# Nanobody variants against a Bacteroidota N-acetyltransferase

Target N-acetyltransferase: MDTYNIILELDERGHGAFFLNDDQEKVGEMVVAITATRLTVYHTEINPEYEGKGLSKLLLEAMVAHARQKKLMVIPLCAYVHTQFKRHPEQYNDIWLH

Starting nanobody, numbered sequentially along the chain: QVQLVESGGALVQPGGSLRLSCAASGFISSITATRWYRQAPGKEREWVAAITSNDGDTQYEDSVKGRFTISRDDARNTVYLQMNSLKPEDTAVYYCAAQVLDIDLERNDYGFSQHWGQGTQVTVSS

Backbone model:
Amino acid sequence: MDTYNIILELDERGHGAFFLNDDQEKVGEMVVAITATRLTVYHTEINPEYEGKGLSKLLLEAMVAHARQKKLMVIPLCAYVHTQFKRHPEQYNDIWLH
Amino acid sequence: QVQLVESGGALVQPGGSLRLSCAASGFISSITATRWYRQAPGKEREWVAAITSNDGDTQYEDSVKGRFTISRDDARNTVYLQMNSLKPEDTAVYYCAAQVLDIDLERNDYGFSQHWGQGTQVTVSS
Repeated sequence: MDTYNIILELDERGHGAFFLNDDQEKVGEMVVAITATRLTVYHTEINPEYEGKGLSKLLLEAMVAHARQKKLMVIPLCAYVHTQFKRHPEQYNDIWLH
Repeated sequence: QVQLVESGGALVQPGGSLRLSCAASGFISSITATRWYRQAPGKEREWVAAITSNDGDTQYEDSVKGRFTISRDDARNTVYLQMNSLKPEDTAVYYCAAQVLDIDLERNDYGFSQHWGQGTQVTVSS
């Protein structure tokens, strides 16, 4: 796990994704919509050949860091993120919009 | 910068136990996970266990499940690896590694890198 980075790309309307890269190869994404006060997560996906390596957690951590820095409340419509928030409320209740 | 210092490596008999420590200093708030790796002579470094900083989730390589336990002490900024029922094949230099998140807000870039300790030798001798 030496070379992963995540780039957040948004269009003018605030729609886009956190894209997970292994050097030059896109290997996963977390699809979002971001407003001035909210971050909605619609979907989290890791390319099948990269599954089982814990890479979804990197996307979660980047999204959470972004939400905290921009003071956004998160709406986890994505099953993965919702499950993580539900399992660890002490860690995520500061940013979880129920 | 994050600095890691491993300790606790020793010579032990098969079936014995040992606890390794990984003490972190520097920009420790940027650490998102800590992992143990090991490297036996002539072999590639292999992952052993991991603990996530934000939620405390743990994961283990199959060959150590039930024998090794990773844990952390936030007050001391230290991650532990408790190794029980040690076998000769556990002989290796053990390394801890911290996953660090670097944020570039101008570029919306969230970079993950690993920072390594120097290693501590574990020898399980018969």

All structures and binding effects here are computed, so read them as predictions rather than measurements.

## CDR2 and the CDR3 strand

Q: The starting nanobody is the first baseline. What happens with T52D and D57S in CDR2, plus Y110F in CDR3?

A: Predicted affinity decreases, and the variant has no reliable modeled pose. In the baseline, D57 forms a salt bridge with target K57, and Y110 hydrogen-bonds to target H66. The swaps remove that charge and that hydroxyl, and also put an acid near target K57 and E61. Any of the three could contribute.

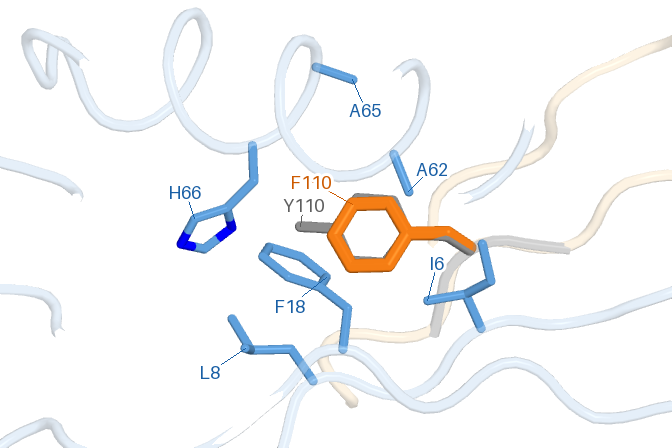
Y110F near target I6, F18, A62 and H66, with the old side chain gray, the new one orange and target residues blue. The close-ups each come from a single predicted structure, whose polar contacts are dashed; the text counts only contacts that most of the models share.

Q: How does CDR3 respond to D109F, Y110G and Q114G?

A: Predicted affinity decreases sharply, and the binder cannot be placed with confidence. Glycine removes the Y110 ring that lies against target I6, F18, A62 and H66, plausibly the largest cost. However, the variant also gives up D109, which hydrogen-bonds to target N5, and Q114, which grazes target M1 and D2.

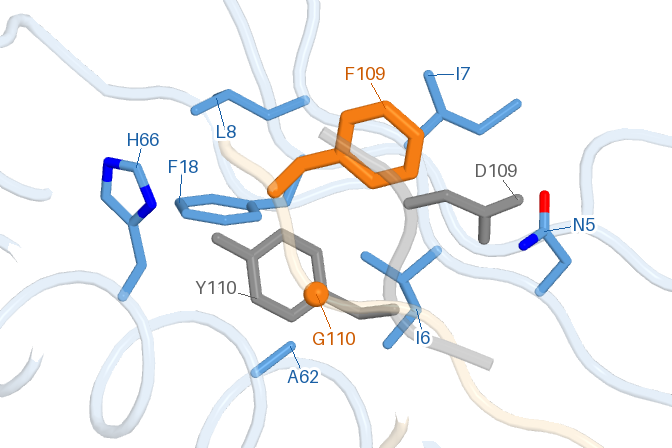
Y110G and D109F beside target N5, I6, I7, F18 and H66.

Q: What does Q114L, late in CDR3, do on its own?

A: It increases predicted affinity, and this variant becomes the baseline. Where glutamine only brushes target M1 and D2, leucine rests against D2. A nonpolar side chain may settle more readily along this end of the target chain than a flexible amide does.

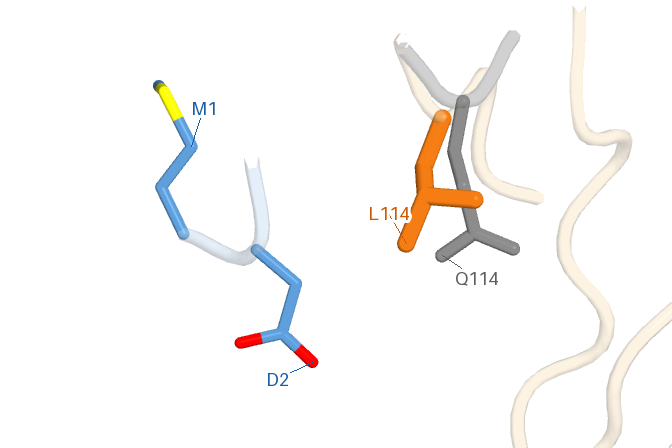
Q114L next to target M1 and D2.

Q: What follows from pairing T52I in CDR2 with D109S in CDR3?

A: Predicted affinity increases, so both swaps carry forward. Like threonine, I52 touches target K57, and its larger nonpolar surface may better suit the lysine's carbon chain. Position 109 trades contact with target I7 for a hydrogen bond to target N5, which aspartate lacks in this baseline's model. Neither swap can take the credit alone.

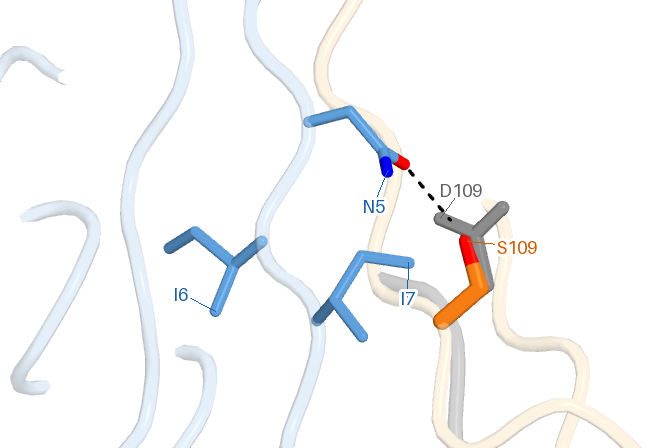
D109S alongside target N5, I6 and I7.

Q: How do the CDR3 swaps L105F, G111T and F112Y fare together?

A: The trio increases predicted affinity and joins the baseline. F105 lies against target Q69, as leucine does. T111 adds a hydrogen bond to target N5, which glycine hardly reaches. Y112 keeps the backbone pairing with target Y4 and contact with L58, and gains a hydrogen bond to the L58 backbone while giving up packing against I6 and E61. Nearby, binder Y110 gains packing with target I6 and loses it with A65 and H66. The two new hydroxyls may explain the benefit, although no swap is isolated.

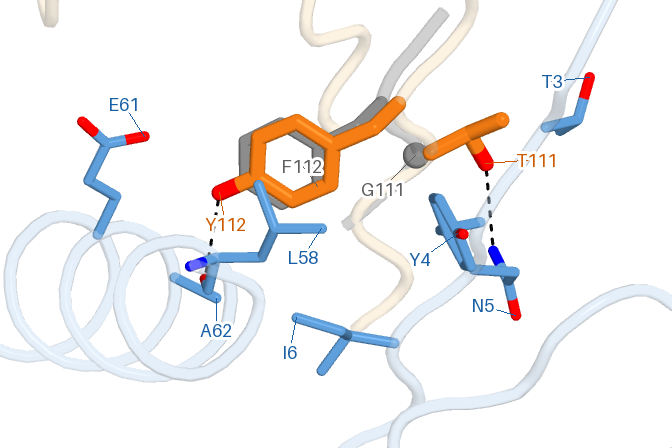
F112Y and G111T among target Y4, N5, I6, L58 and E61.

## CDR2 positions 54 to 57, with CDR3 partners

Q: What is the effect of D55G in CDR2?

A: Predicted affinity decreases, and the baseline stays. D55 forms a salt bridge with target K57 and sits against H88 and Q91, whereas glycine only skims Q91. The backbone hydrogen bond from binder N54 to Q91 also disappears, as does the packing of binder W47 and D57 against target K53 and H88, respectively. This suggests that D55 helps position the loop.

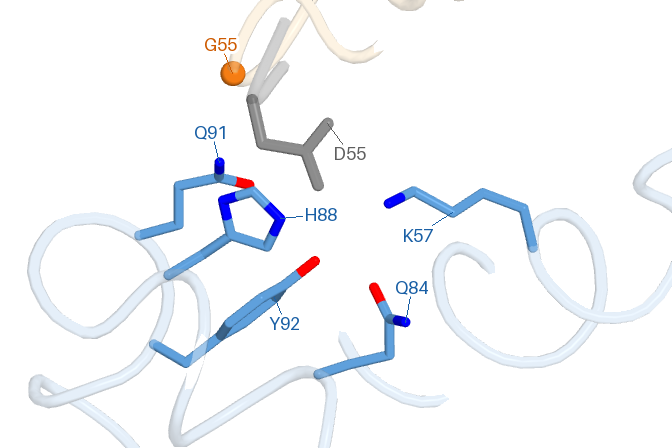
D55G near target K57, H88, Q91 and Y92.

Q: Suppose two aspartates enter, through N54D in CDR2 and S109D in CDR3. What changes?

A: The result is a decrease in predicted affinity, which the contacts do not explain. D54 keeps the backbone hydrogen bond to target Q91, while D109 still bonds to target N5 and adds contact with I7.

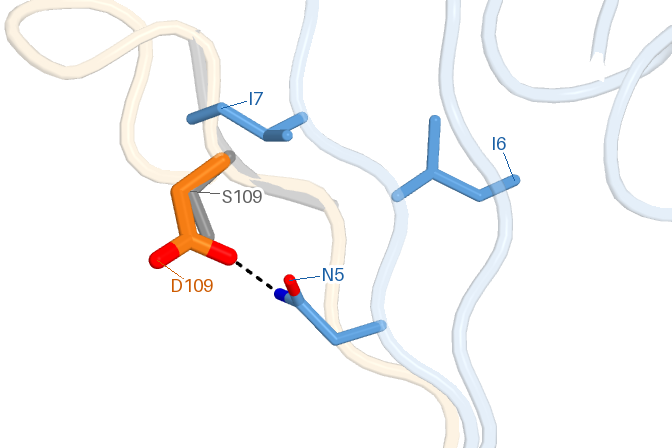
S109D beside target N5, I6 and I7.

Q: What comes of combining D55E in CDR2 with L114G in CDR3?

A: Together they decrease predicted affinity. E55 retains the salt bridge to target K57 and adds a hydrogen bond to Y92, but binder D57 loses its own bridge to K57, and I52 no longer leans on that lysine. G114 gives up leucine's packing and backbone pairing with target D2. The longer acid may disturb its neighbors, the glycine may loosen CDR3, or both.

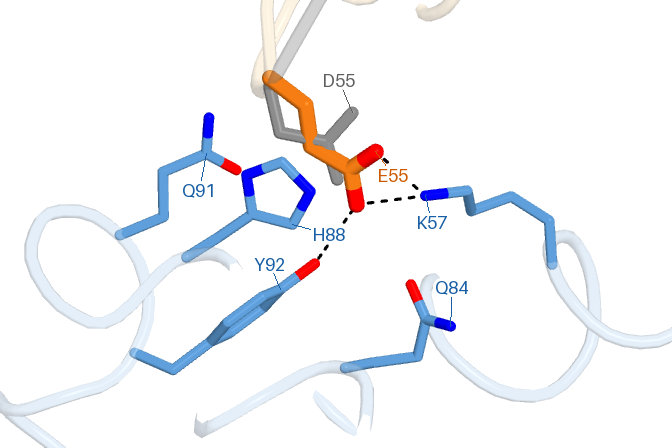
D55E with target K57, H88, Q91 and Y92.

Q: How does a variant with D57S in CDR2 and N108D in CDR3 compare?

A: It shows a large decrease in predicted affinity. D57 makes a salt bridge with target K57 and a hydrogen bond to H88, while the short, neutral serine holds no lasting contact. Binder W47, D55 and Q59 lose some packing too. D108 preserves asparagine's backbone pairing with target L8, so D57S is the likelier cause.

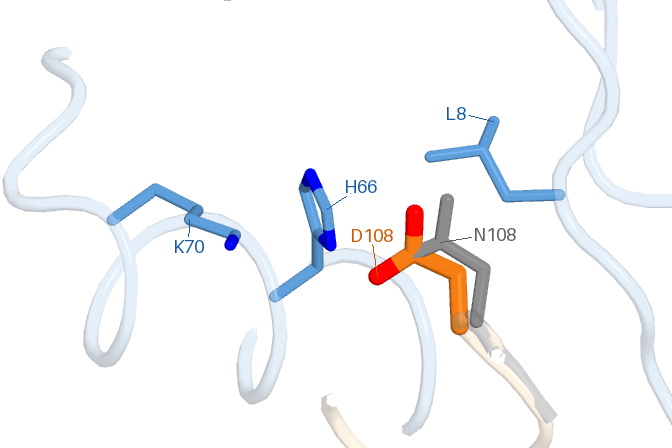
N108D near target L8, H66 and K70.

## CDR3 along the target strand, and CDR2 position 52

Q: What does the single CDR3 swap Y112N do?

A: Predicted affinity decreases steeply, and no dependable pose emerges. Y112 pairs with the backbone of target Y4 while reaching over to pack against and hydrogen-bond with L58 in a helix. Asparagine can also form hydrogen bonds, but is probably too short to span that gap or fill the ring's space.

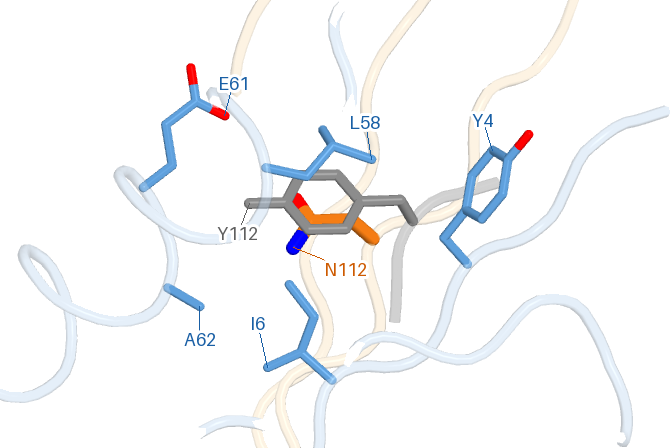
Y112N among target Y4, I6, L58, E61 and A62.

Q: What if I52T and S109D restore the starting residues at these positions?

A: Predicted affinity decreases, mirroring the earlier gain from the opposite swaps. T52 makes only glancing contact with target K57, and binder D55 loses its packing against target Q91. D109 keeps the hydrogen bond to target N5 and also touches I7. Looser CDR2 packing is a plausible cause, but the N54D and S109D variant leaves S109D under suspicion too.

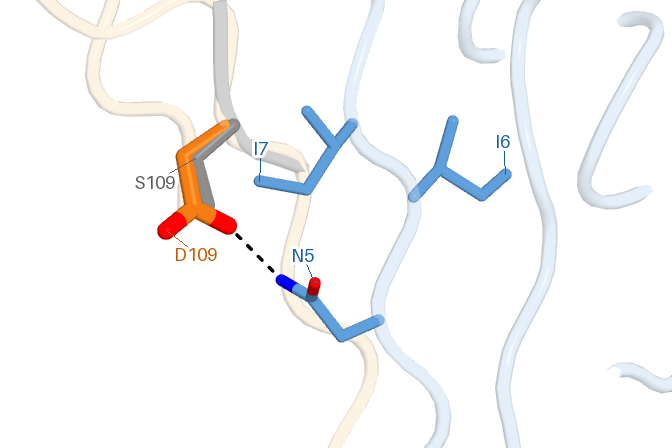
S109D along the target strand at N5, I6 and I7.

Q: Where do the CDR3 swaps E106D and N108D leave the design?

A: Predicted affinity is essentially unchanged, and the baseline is kept. Neither acid at 106 steadily engages the target. D108 maintains the packing and backbone hydrogen bond with target L8, a bond that needs no side-chain amide. This tolerance strengthens the case that D57S drives the loss when paired with N108D.

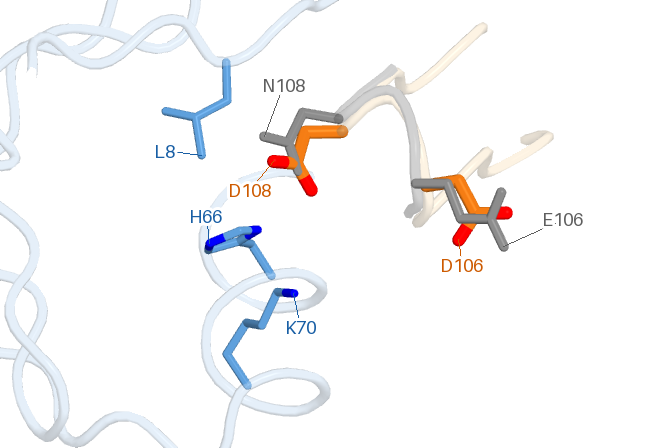
N108D and E106D with target L8, H66 and K70.

## Side chains across both loops

Q: What results from D55L in CDR2 with F105D and S113T in CDR3?

A: Predicted affinity decreases greatly. L55 contacts target Q91 and Y92 but cannot form the salt bridge to K57, and binder I52 also loses its hold on that lysine. New contacts fail to compensate, including a salt bridge from D105 to target K70 and packing of T113 against target M1. The missing charge at 55 is a likely contributor, consistent with D55G.

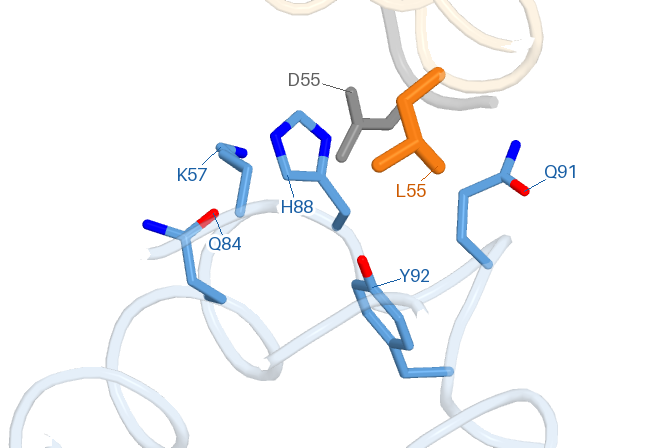
D55L beside target K57, H88, Q91 and Y92.

Q: N54L in CDR2 and N108I in CDR3 turn two amides into nonpolar groups. What is the outcome?

A: A large decrease in predicted affinity follows. L54 touches target Y92 but loses the backbone hydrogen bond to Q91, while I108 keeps its contacts with target L8. Hydrogen bonds from binder D57 to target H88 and from binder S109 to target N5 also vanish. Both loops seem disturbed, so either swap may be responsible.

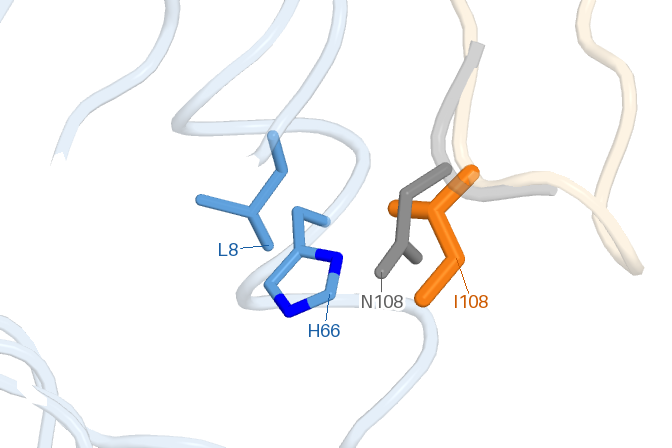
N108I near target L8 and H66.

Q: What do two isoleucines in CDR3, Y110I and H115I, bring?

A: They decrease predicted affinity sharply and leave the pose uncertain. In the baseline, Y110 nestles against target I6, F18 and A62 and hydrogen-bonds to H66, while H115 touches target M1. Isoleucine has neither tyrosine's reach nor its hydroxyl. That probably matters, though every swap at 110 comes with other changes.

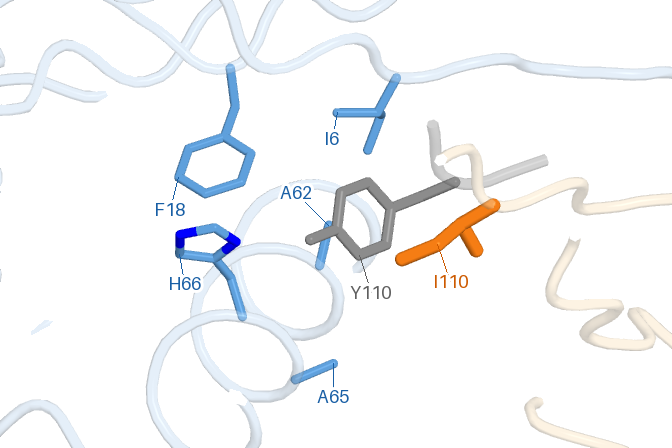
Y110I, overlaid on the baseline pose, with target I6, F18, A62, A65 and H66.

Q: How does D55T alone affect CDR2?

A: With threonine, predicted affinity decreases. T55 still touches target H88 but loses the salt bridge to K57 and the contact with Q91. A neutral polar group of similar size apparently cannot stand in for the carboxylate.

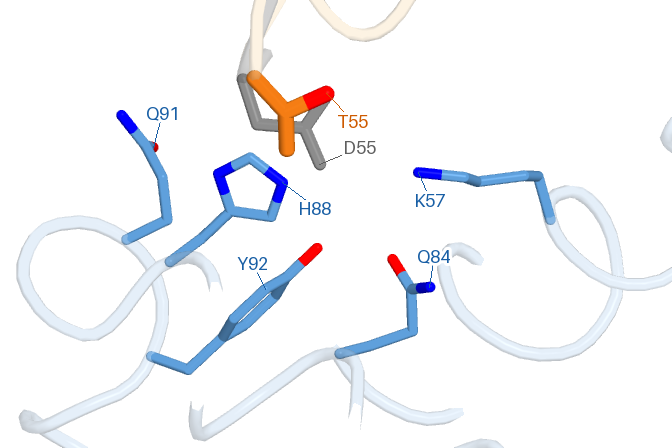
D55T near target K57, H88, Q91 and Y92.

## The whole interface

The best design carries T52I, L105F, D109S, G111T, F112Y and Q114L. Its predicted affinity is far higher than that of the start, and its interface is modeled with confidence.

Its sequence: QVQLVESGGALVQPGGSLRLSCAASGFISSITATRWYRQAPGKEREWVAAIISNDGDTQYEDSVKGRFTISRDDARNTVYLQMNSLKPEDTAVYYCAAQVLDIDFERNSYTYSLHWGQGTQVTVSS

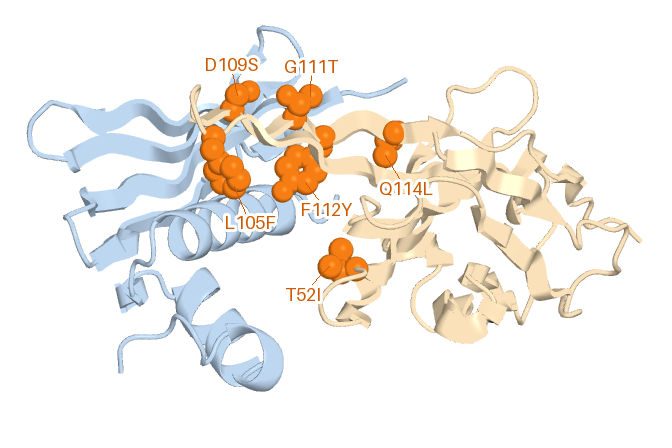
The whole complex, with the target pale blue, the binder pale orange and side chains that differ from the start as orange spheres.

The predictions favor a CDR3 that runs along the target's first strand, pairing the backbones of binder 108, 110, 112 and 114 with target L8, I6, Y4 and D2. Tyrosines at 110 and 112 offer both a ring for packing and a hydroxyl that reaches the adjacent helix. Leucine is favored at 114. The small hydroxyl residues S109 and T111 appear to suit target N5, though each is favored only as part of a combination.

In CDR2, the predictions favor aspartates at 55 and 57 around target K57 and H88, probably helped by nonpolar I52 against the lysine and by the N54 backbone bond to target Q91. They argue against neutral residues at 55 or 57 and against shrinking either tyrosine, whereas aspartates at 106 and 108 are tolerated. Extra contacts are not expected to help when they come at the cost of the salt bridges to target K57.